The site posed a mixed chemical problem: a greasy helical surface that rewards nonpolar packing, bordered by charged side chains and by exposed backbone that must be met with hydrogen bonds. It lies on ribonuclease HII from Clostridia, an enzyme that cuts the RNA strand of RNA–DNA hybrids. The binder was a nanobody, a single antibody domain that reaches its target mainly through three loops, CDR1 to CDR3. All structures and outcomes here were computed by a structure prediction model, whose interface score set each verdict; nothing was measured in an assay.

Target sequence: MVKLNIVNMNQFLNIVNNSAGTVRLLYPDGRKEPLNHQYTLQRSLRLRHLEAKRSLRLTLEIPNPKDYMNIVLFSIGDC
Starting nanobody: DVQLQASGGGSVQAGGSLRLSCVASQNIRDFPLMGWYRQVPGSQRERVALIGPKGTRYAGSVEGRFTISRDNAKNSIYLQMNNLKPEDSAVYYCRAASEGSYWGQGTQVTVSS

This is the structural model for those sequences.
């Protein structure tokens, strides 16, 4: 699992939707939810991102190594 | 705050080798990503090699010649640079990334033909 600060939410979600494996959002209570193509969840993340002044901390499970590297590189501003 | 101390730079002739080291002041297991970047004056910093818990990634220009590694017990990452070329000349910076980024001060690598 990895904790990331998401600044560009739209681009982040696009990268997740194009990932080879399933990327999961982790909640503080231990629940995990798939994020890929989960458009209702993604819309709520966009709203939370705006409410957090466009900087939202997420905890993710990214099992696929290539997806992990792509998502982390994007998140640290290294596109 | 994480402090990074890079070392191991120097001058070598083309075809030579150098090994860079970067020591972190805190536990490196907590970083989703660490790596080496390089910069020639007047250009943007260029990604060279990355290491995370799930693998490594290299710039195409260095793949097969450079090897990144990490030693969690020493809170260090390394860059073994073999078959060095003049175009590898740059200041090399280590980076530790989490929710933000931490950079080392850089170490100069100079490769003469």
């Amino acid at each position: 699992m990895v904790k990331l600060n998401i600044v560009n939410m739209n681009q982040f979600l696009n990268i997740v939707n194009n990932s080879a494996g399933t990327v999961r959002l982790l909640y503080p209570d231990g629940r995990k939810e798939p994020l890929n193509h989960q458009y209702t969840l993604q819309r709520s993340l966009r709203l939370r991102h705006l409410e957090a002044k466009r900087s939202l901390r997420l905890t993710l499970e990214i099992p696929n190594p290539k997806d992990y590297m792509n998502i982390v590189l994007f998140s640290i501003g290294d596109c | 705050d994480v402090q990074l101390q890079a070392s191991g730079g120097g001058s070598v002739q083309a075809g030579g080798s150098l090994r860079l080291s970067c020591v972190a002041s805190q536990n490196i297991r907590d970083f989703p990503l660490m790596g080496w970047y390089r910069q020639v004056p007047g250009s943007q910093r260029e990604r060279v090699a990355l290491i995370g818990p799930k693998g490594t990634r290299y710039a195409g220009s260095v793949e097969g010649r450079f090897t990144i590694s990490r030693d969690n017990a020493k809170n260090s990452i390394y860059l073994q640079m073999n078959n060095l070329k003049p175009e590898d000349s740059a200041v090399y910076y280590c980076r530790a990334a989490s929710e933000g980024s931490y950079w080392g001060q850089g170490t100069q690598v100079t490769v003469s033909s």

Numbering is sequential along each chain, not an antibody scheme. On the target, Met69, Val72, Leu73 and Ile76 formed the nonpolar center, with Asp78 at one edge, Arg57 at another, and the backbone of Ile62 and Pro63 exposed nearby. In the starting model, the binder's Leu33 (CDR1) and Leu50 (CDR2) packed on the center. Its Lys54 (CDR2) hydrogen-bonded to the Ile62 and Pro63 backbone, its Arg95 (CDR3) paired with Asp78, and its Glu99 (CDR3) paired with Arg57. Each mutant below was built on the current lead, which at first was this starting design.

Affinity after E99Y was predicted to stand level with that of the current lead. Glu99, in CDR3, had formed a salt bridge with target Arg57. Tyr99 gave up that charge pairing but packed on Lys3, Leu4, Asn5 and Arg57. The broader contact of an aromatic ring probably offset the lost salt bridge. The lead stayed unchanged.

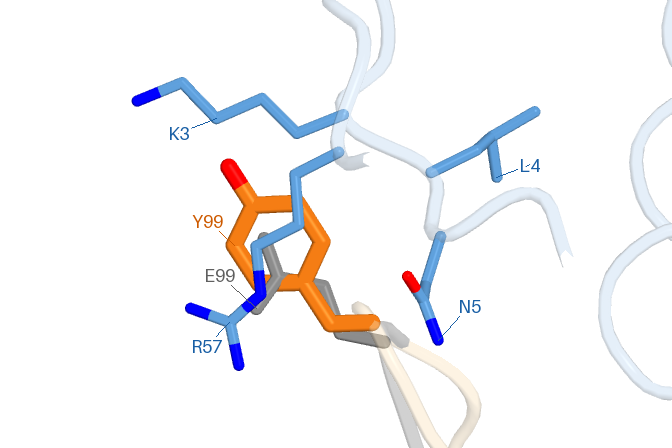
E99Y in close-up, with the old side chain in gray, the new one in orange, and target residues Lys3, Leu4, Asn5 and Arg57 in blue. Throughout, dashed lines are the polar contacts of just the one model drawn; some don't hold up in repeat predictions, and the text doesn't count them.

The predicted outcome of R57F + R95L for engagement of the target was a loss. In CDR2, Arg57 had packed on Met69 and Leu73 and hydrogen-bonded to Asn70; in CDR3, Arg95 had hydrogen-bonded to the Ile76 backbone and paired with Asp78. The model found no trustworthy placement for the mutant. Both swaps removed a positive charge, and losing the partner of Asp78 may have mattered, but the pair cannot be separated. The lead was kept.

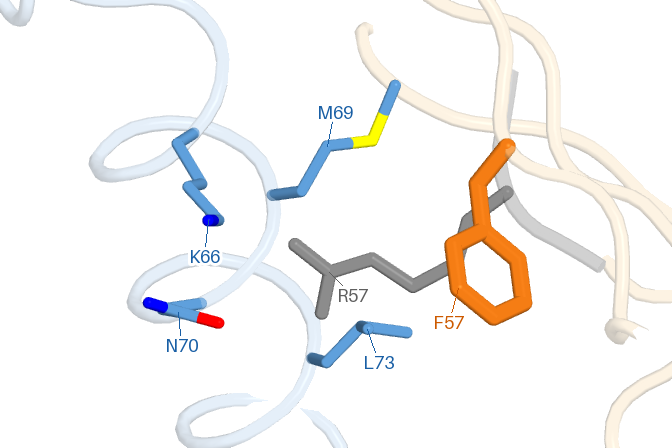
R57F in close-up, with target residues Lys66, Met69, Asn70 and Leu73.

With K54R + E99D, the binder was expected to bind just as tightly. Arg54 in CDR2 kept the hydrogen bond to the Ile62 backbone and the packing on Pro65, but lost the bond to the Pro63 backbone and the contact with Tyr68. Asp99 in CDR3 kept the salt bridge with Arg57. Both swaps preserved charge, which fits the small effect. The lead did not change.

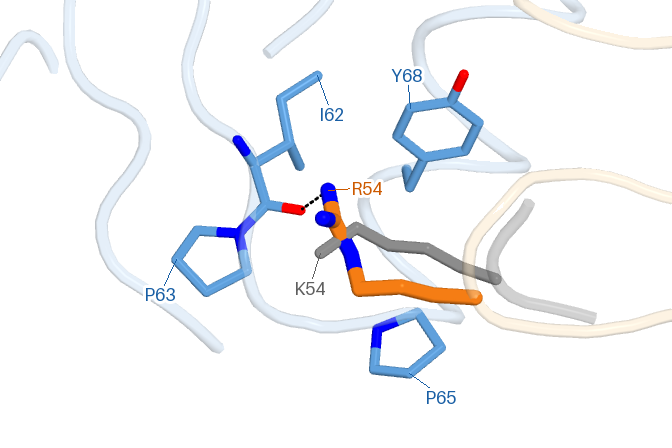
K54R in close-up, with target residues Ile62, Pro63, Pro65 and Tyr68.

Introducing L33I into the binder was predicted to keep its affinity for the target. Leu33 sat in CDR1 against Met69, Val72 and Leu73, and Ile33 packed on the same three residues. The two side chains are equal in size and similarly nonpolar, so the even result is unsurprising. The starting design remained the lead.

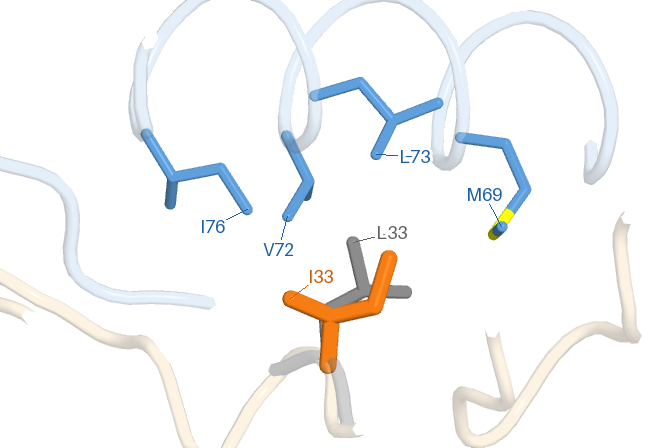
L33I in close-up, with target residues Met69, Val72, Leu73 and Ile76.

Affinity after R57A + R95Y was predicted to stand far below that of the current lead. The same two arginines were replaced as in R57F + R95L, this time by a small side chain in CDR2 and an aromatic one in CDR3. No dependable pose emerged. Tyr95 carries no charge to pair with Asp78, a likely contributor, though the loss of Arg57 could also have played a part. The mutant was dropped.

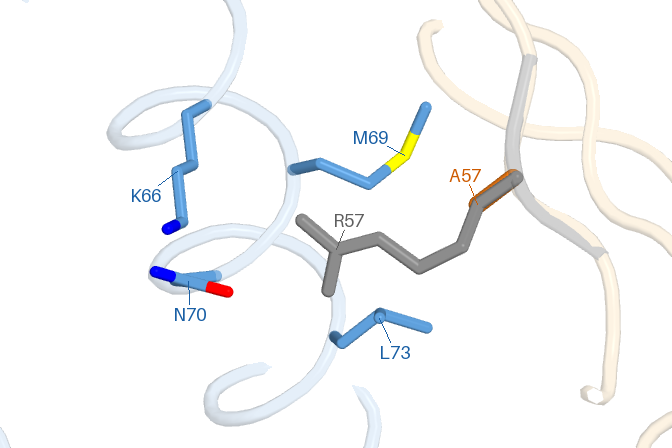
R57A laid onto the earlier design's pose, with target residues Lys66, Met69, Asn70 and Leu73.

The predicted outcome of R95G for engagement of the target was a large loss. Here the CDR3 arginine was changed alone. Glycine has no side chain to replace the hydrogen bond to the Ile76 backbone, the packing on Ile76 or the salt bridge with Asp78, and the binder could not be placed with confidence. This single swap suggests that Arg95 itself was important. The lead stood.

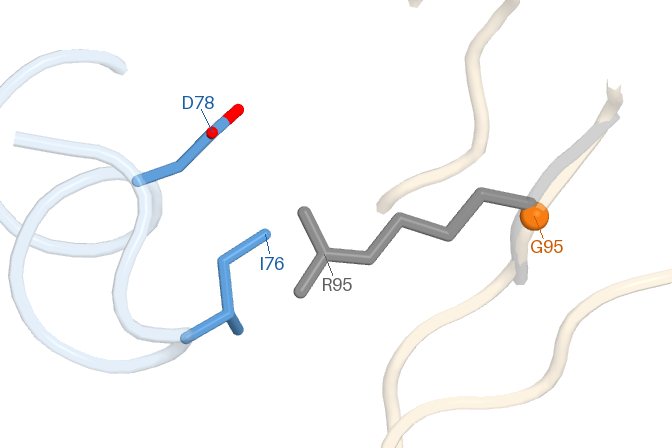
R95G laid onto the earlier design's pose, with target residues Ile76 and Asp78.

With L50N + K54H, the binder was expected to bind more tightly. Both positions lie in CDR2. Asn50 still packed on Leu73, as Leu50 had, while His54 packed on Pro65 but lacked the backbone hydrogen bonds and Tyr68 contact of Lys54. Elsewhere, Pro32 lost its packing on Val72 and Arg47 its hydrogen bond to the Asp78 backbone. The listed contacts therefore do not explain the gain, and neither swap can claim it alone. The double mutant became the current lead.

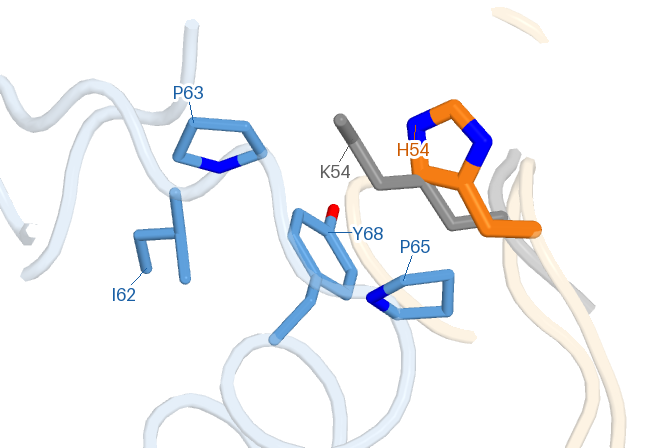
K54H in close-up, with target residues Ile62, Pro63, Pro65 and Tyr68.

Introducing R95F + A97Y into the binder was predicted to lower its affinity for the target sharply. Both residues sit in CDR3, where Arg95 bonded to the Ile76 backbone and paired with Asp78, and Ala97 packed on Ile76. The model gave no reliable arrangement for the two aromatic replacements. Loss of the positive charge is again a plausible cause, but the larger Tyr97 may have contributed. The lead was unchanged.

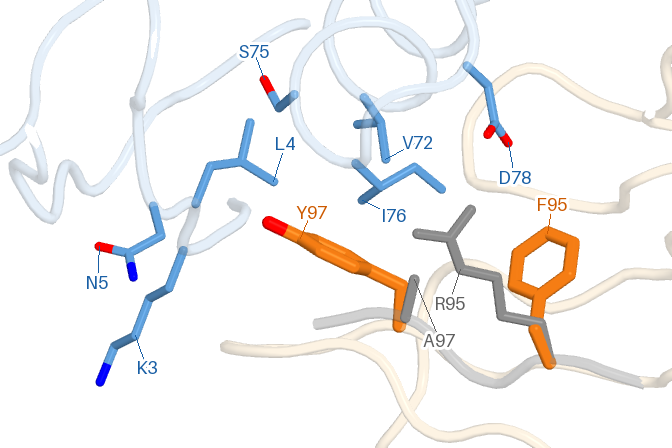
R95F + A97Y laid onto the earlier design's pose, with target residues Lys3, Leu4, Asn5, Val72, Ser75, Ile76 and Asp78.

Affinity after R95I + E99Y was predicted to stand far below that of the current lead. Arg95 had its usual contacts with Ile76 and Asp78, while Glu99 packed on Lys3 and Arg57 and paired with the latter. With both CDR3 charges gone, the interface was no longer confidently modelled. E99Y alone had been neutral in the starting design, so suspicion falls on the uncharged Ile95, without proof. The mutant was not carried forward.

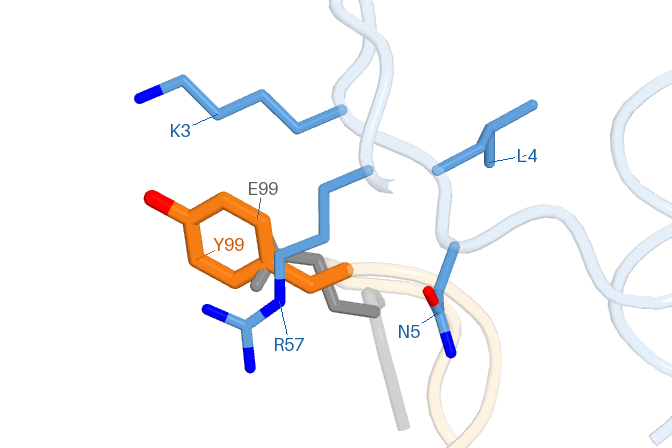
E99Y in close-up, with target residues Lys3, Leu4, Asn5 and Arg57.

The predicted outcome of P53G + R57S for engagement of the target was an improvement. Pro53, in CDR2, had packed on Tyr68; Gly53 instead made a backbone hydrogen bond to it. Ser57 kept packing on Met69 but lost Arg57's contacts with Leu73 and Asn70. Leu33 and Pro32 gained packing on Ile76, and His54 gained a hydrogen bond to the Ile62 backbone, while Arg95 gave up its Ile76 contacts. Glycine's small size may have let the loop settle closer, but the swaps were not tested separately. This mutant became the current lead.

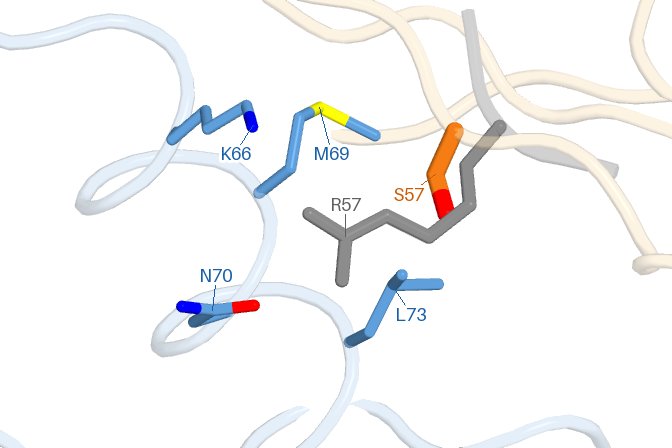
R57S in close-up, with target residues Lys66, Met69, Asn70 and Leu73.

With L33I + G52R, the binder was expected to bind far less tightly. Leu33 now packed on Val72, Leu73 and Ile76, while Gly52 in CDR2 made only marginal contact with Tyr68 and Met69. The mutant had no credible pose. Since L33I alone had been neutral in the starting design, the bulky, charged Arg52 is the likelier problem, although the background had changed. The lead was retained.

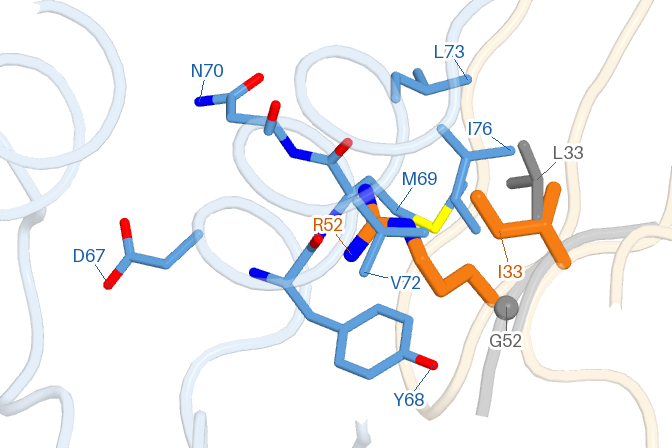
L33I + G52R laid onto the earlier design's pose, with target residues Asp67, Tyr68, Met69, Asn70, Val72, Leu73 and Ile76.

Introducing A97F into the binder was predicted to lower its affinity for the target. Ala97, in CDR3, had only grazed Ile76; Phe97 packed on it firmly. Leu33 also gained Met69, and Arg95 a salt bridge with Asp78. Against these, Pro32 lost Ile76, Gly53 its backbone hydrogen bond to Tyr68, and His54 its hydrogen bond to the Ile62 backbone. The larger ring may have disturbed the fit of the other loops. The lead held.

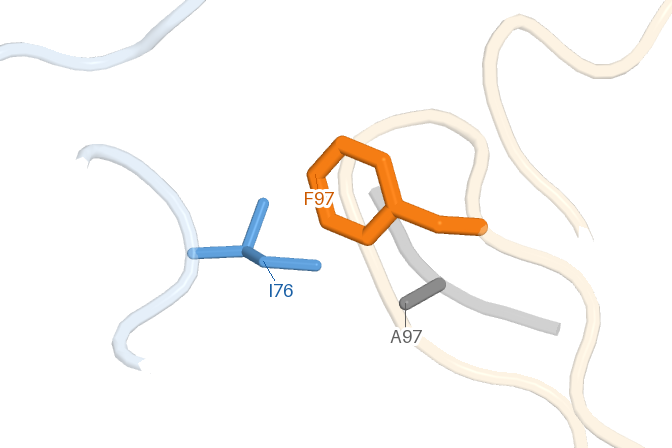
A97F in close-up, with target residue Ile76.

Affinity after L33A + R95S was predicted to stand far below that of the current lead. Leu33 had packed on Val72, Leu73 and Ile76, and Arg95 had hydrogen-bonded to the Gly77 backbone and packed on Asp78 and Cys79. The model could not place the mutant securely. Both replacements are much smaller, so lost nonpolar surface and lost charge could each have contributed. Neither was isolated, and the lead stayed.

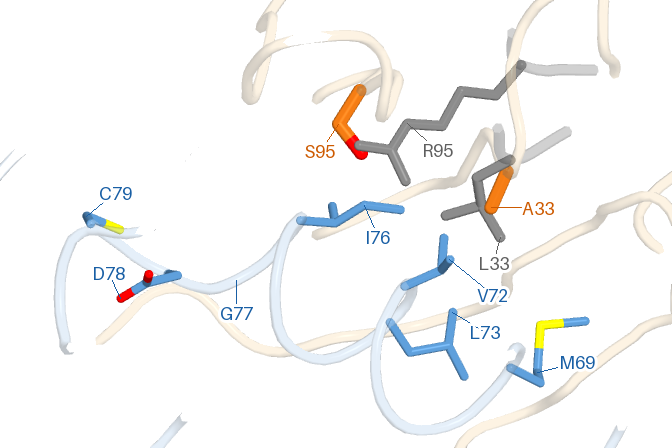
L33A + R95S in close-up, with target residues Met69, Val72, Leu73, Ile76, Gly77, Asp78 and Cys79.

The predicted outcome of L33P + I51V for engagement of the target was a large loss. Leu33 made the same CDR1 contacts as before, and Ile51 in CDR2 only skimmed Met69. Again no convincing pose was returned. Valine is a mild replacement for isoleucine, whereas proline is rigid and smaller than leucine, so L33P is the likelier source, though this was not tested alone. The mutant was set aside.

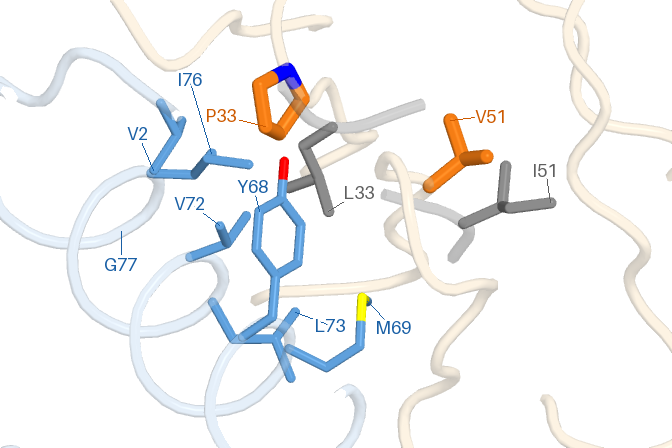
L33P + I51V in close-up, with target residues Val2, Tyr68, Met69, Val72, Leu73, Ile76 and Gly77.

With H54F, the binder was expected to bind less tightly. His54 had hydrogen-bonded to the backbone of Ile62 and Pro63 and packed on Pro63, Pro65 and Tyr68. Phe54 packed on Pro63, Asn64 and Pro65, but its nonpolar side chain could not replace those hydrogen bonds, which probably explains the loss. His54 remained in the lead.

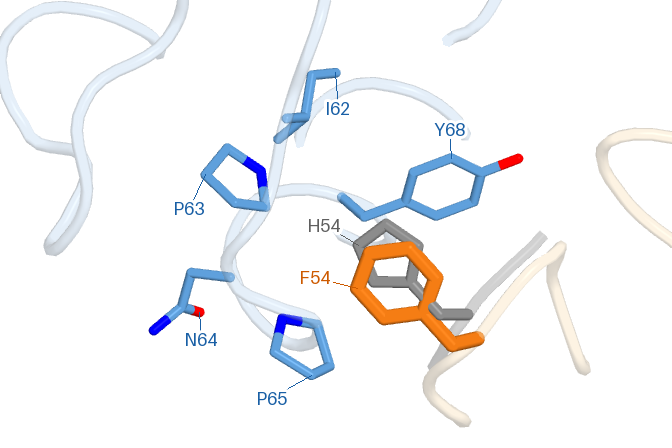
H54F in close-up, with target residues Ile62, Pro63, Asn64, Pro65 and Tyr68.

Introducing H54E + G55R into the binder was predicted to lower its affinity for the target. Glu54 held no steady contact, forfeiting both backbone hydrogen bonds. The neighboring Gly55, previously at the margin of Pro65 and Met69, became an arginine that packed on Pro65, Tyr68 and Met69. Gly53 lost its backbone hydrogen bond to Tyr68. The new packing evidently did not compensate, perhaps because the His54 bonds were gone. The lead was kept.

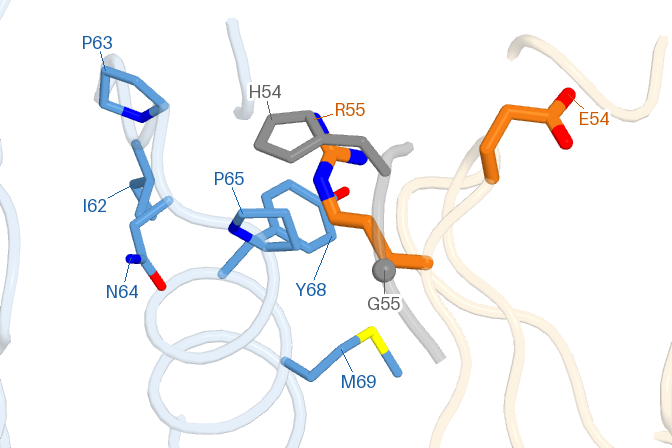
H54E + G55R in close-up, with target residues Ile62, Pro63, Asn64, Pro65, Tyr68 and Met69.

Affinity after G52R + S98D was predicted to stand far below that of the current lead. Gly52 lay near Tyr68 and Met69, and Ser98 in CDR3 near Ile76, both with slight contact. The mutant yielded no pose worth trusting. Each swap put a larger, charged side chain beside partly nonpolar surface, a plausible cause, but their effects cannot be divided. The lead did not move.

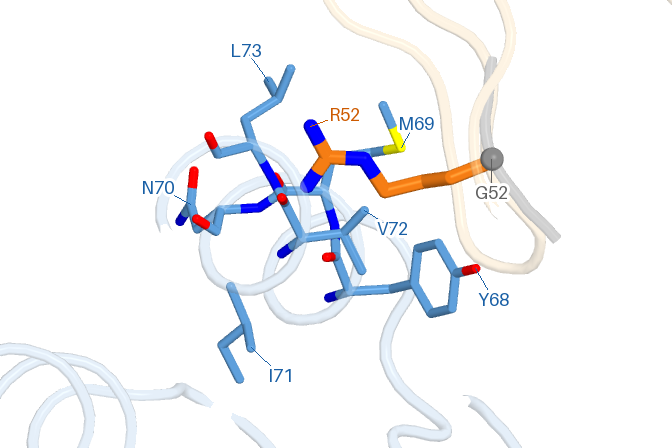
G52R laid onto the earlier design's pose, with target residues Tyr68, Met69, Asn70, Ile71, Val72 and Leu73.

The predicted outcome of P32F + N50I for engagement of the target was a large loss. Phe32 in CDR1 kept the backbone hydrogen bond to Tyr68 and packed on Val2, Leu4, Val72 and Ile76, more than Pro32 had touched. Ile50 in CDR2 moved from Leu73 to Met69. Leu33 lost Val72, Gly53 its bond to Tyr68, and His54 its bond to the Pro63 backbone, while Arg95 regained Ile76. The contacts do not account for so large a drop. The lead was retained.

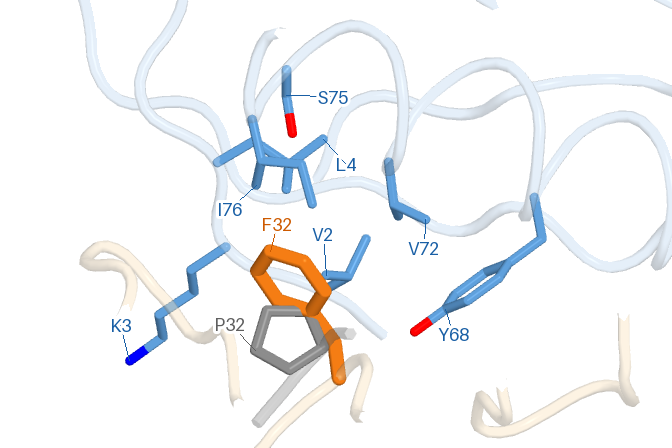
P32F in close-up, with target residues Val2, Lys3, Leu4, Tyr68, Val72, Ser75 and Ile76.

With S101R, the binder was expected to bind more tightly. Ser101, in CDR3, had barely met Cys79, while Arg101 packed on Ile76. Ala97 also gained packing there, Arg95 a hydrogen bond to the Ile76 backbone, and Tyr37 one to the Gly77 backbone. Some contacts with Asp78 and Pro63 were lost. The longer side chain probably reached nonpolar surface that serine could not. This mutant became the current lead.

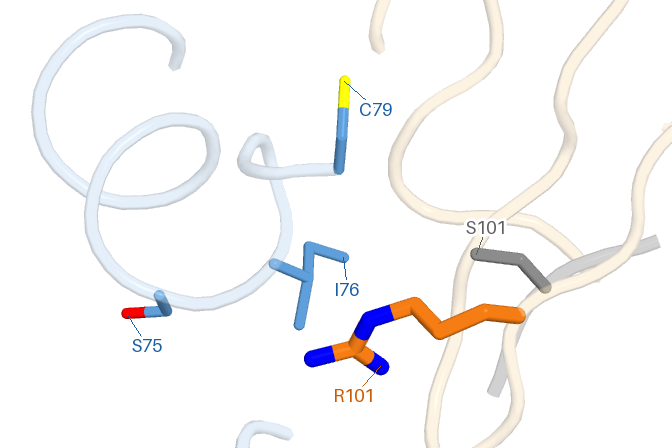
S101R in close-up, with target residues Ser75, Ile76 and Cys79.

The best design overall was this last one, which carried L50N, K54H, P53G, R57S and S101R and was predicted to bind far better than the starting nanobody.

Final nanobody: DVQLQASGGGSVQAGGSLRLSCVASQNIRDFPLMGWYRQVPGSQRERVANIGGHGTSYAGSVEGRFTISRDNAKNSIYLQMNNLKPEDSAVYYCRAASEGRYWGQGTQVTVSS

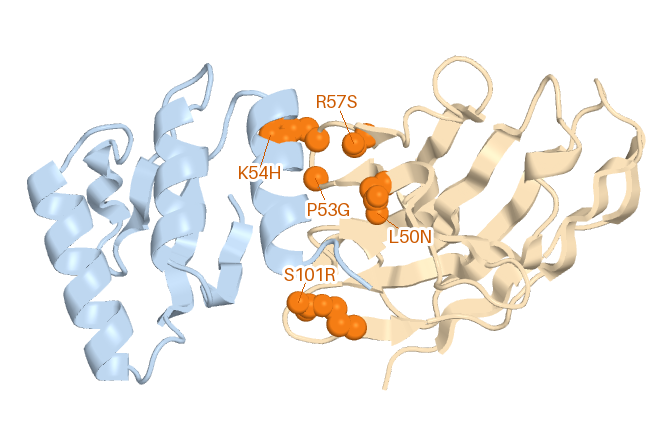
The whole final complex, with the target in pale blue, the binder in pale orange, and side chains that differ from the start as orange spheres.

Taken together, the predictions favor a binder that covers the Met69, Val72, Leu73 and Ile76 surface with a medium-sized nonpolar side chain at position 33. Leucine served throughout and isoleucine matched it in the starting design; alanine and proline appeared only in failing pairs. Position 95 favored arginine, which can bond to the backbone around Ile76 to Asp78 and offer positive charge to Asp78. Every replacement there coincided with a loss, and glycine did so alone.

Position 54 favored a side chain able to hydrogen-bond to the Ile62 and Pro63 backbone while packing on Pro65. Histidine was kept; phenylalanine alone, and glutamate beside G55R, fared worse. At position 101, a long arginine reaching Ile76 was favored over serine. Asparagine at 50, glycine at 53 and serine at 57 belonged to improved designs, but their separate contributions remain unknown. Position 99 was forgiving: glutamate and tyrosine scored alike in the starting design, and aspartate was tolerated alongside K54R.

The predictions advise against enlarging Ala97, since phenylalanine hurt even while adding contact, and against arginine at position 52, which appeared in two strongly losing pairs. More contact was not a dependable guide to a better design: what they favored was nonpolar packing at the center combined with well-placed polar groups at the rim.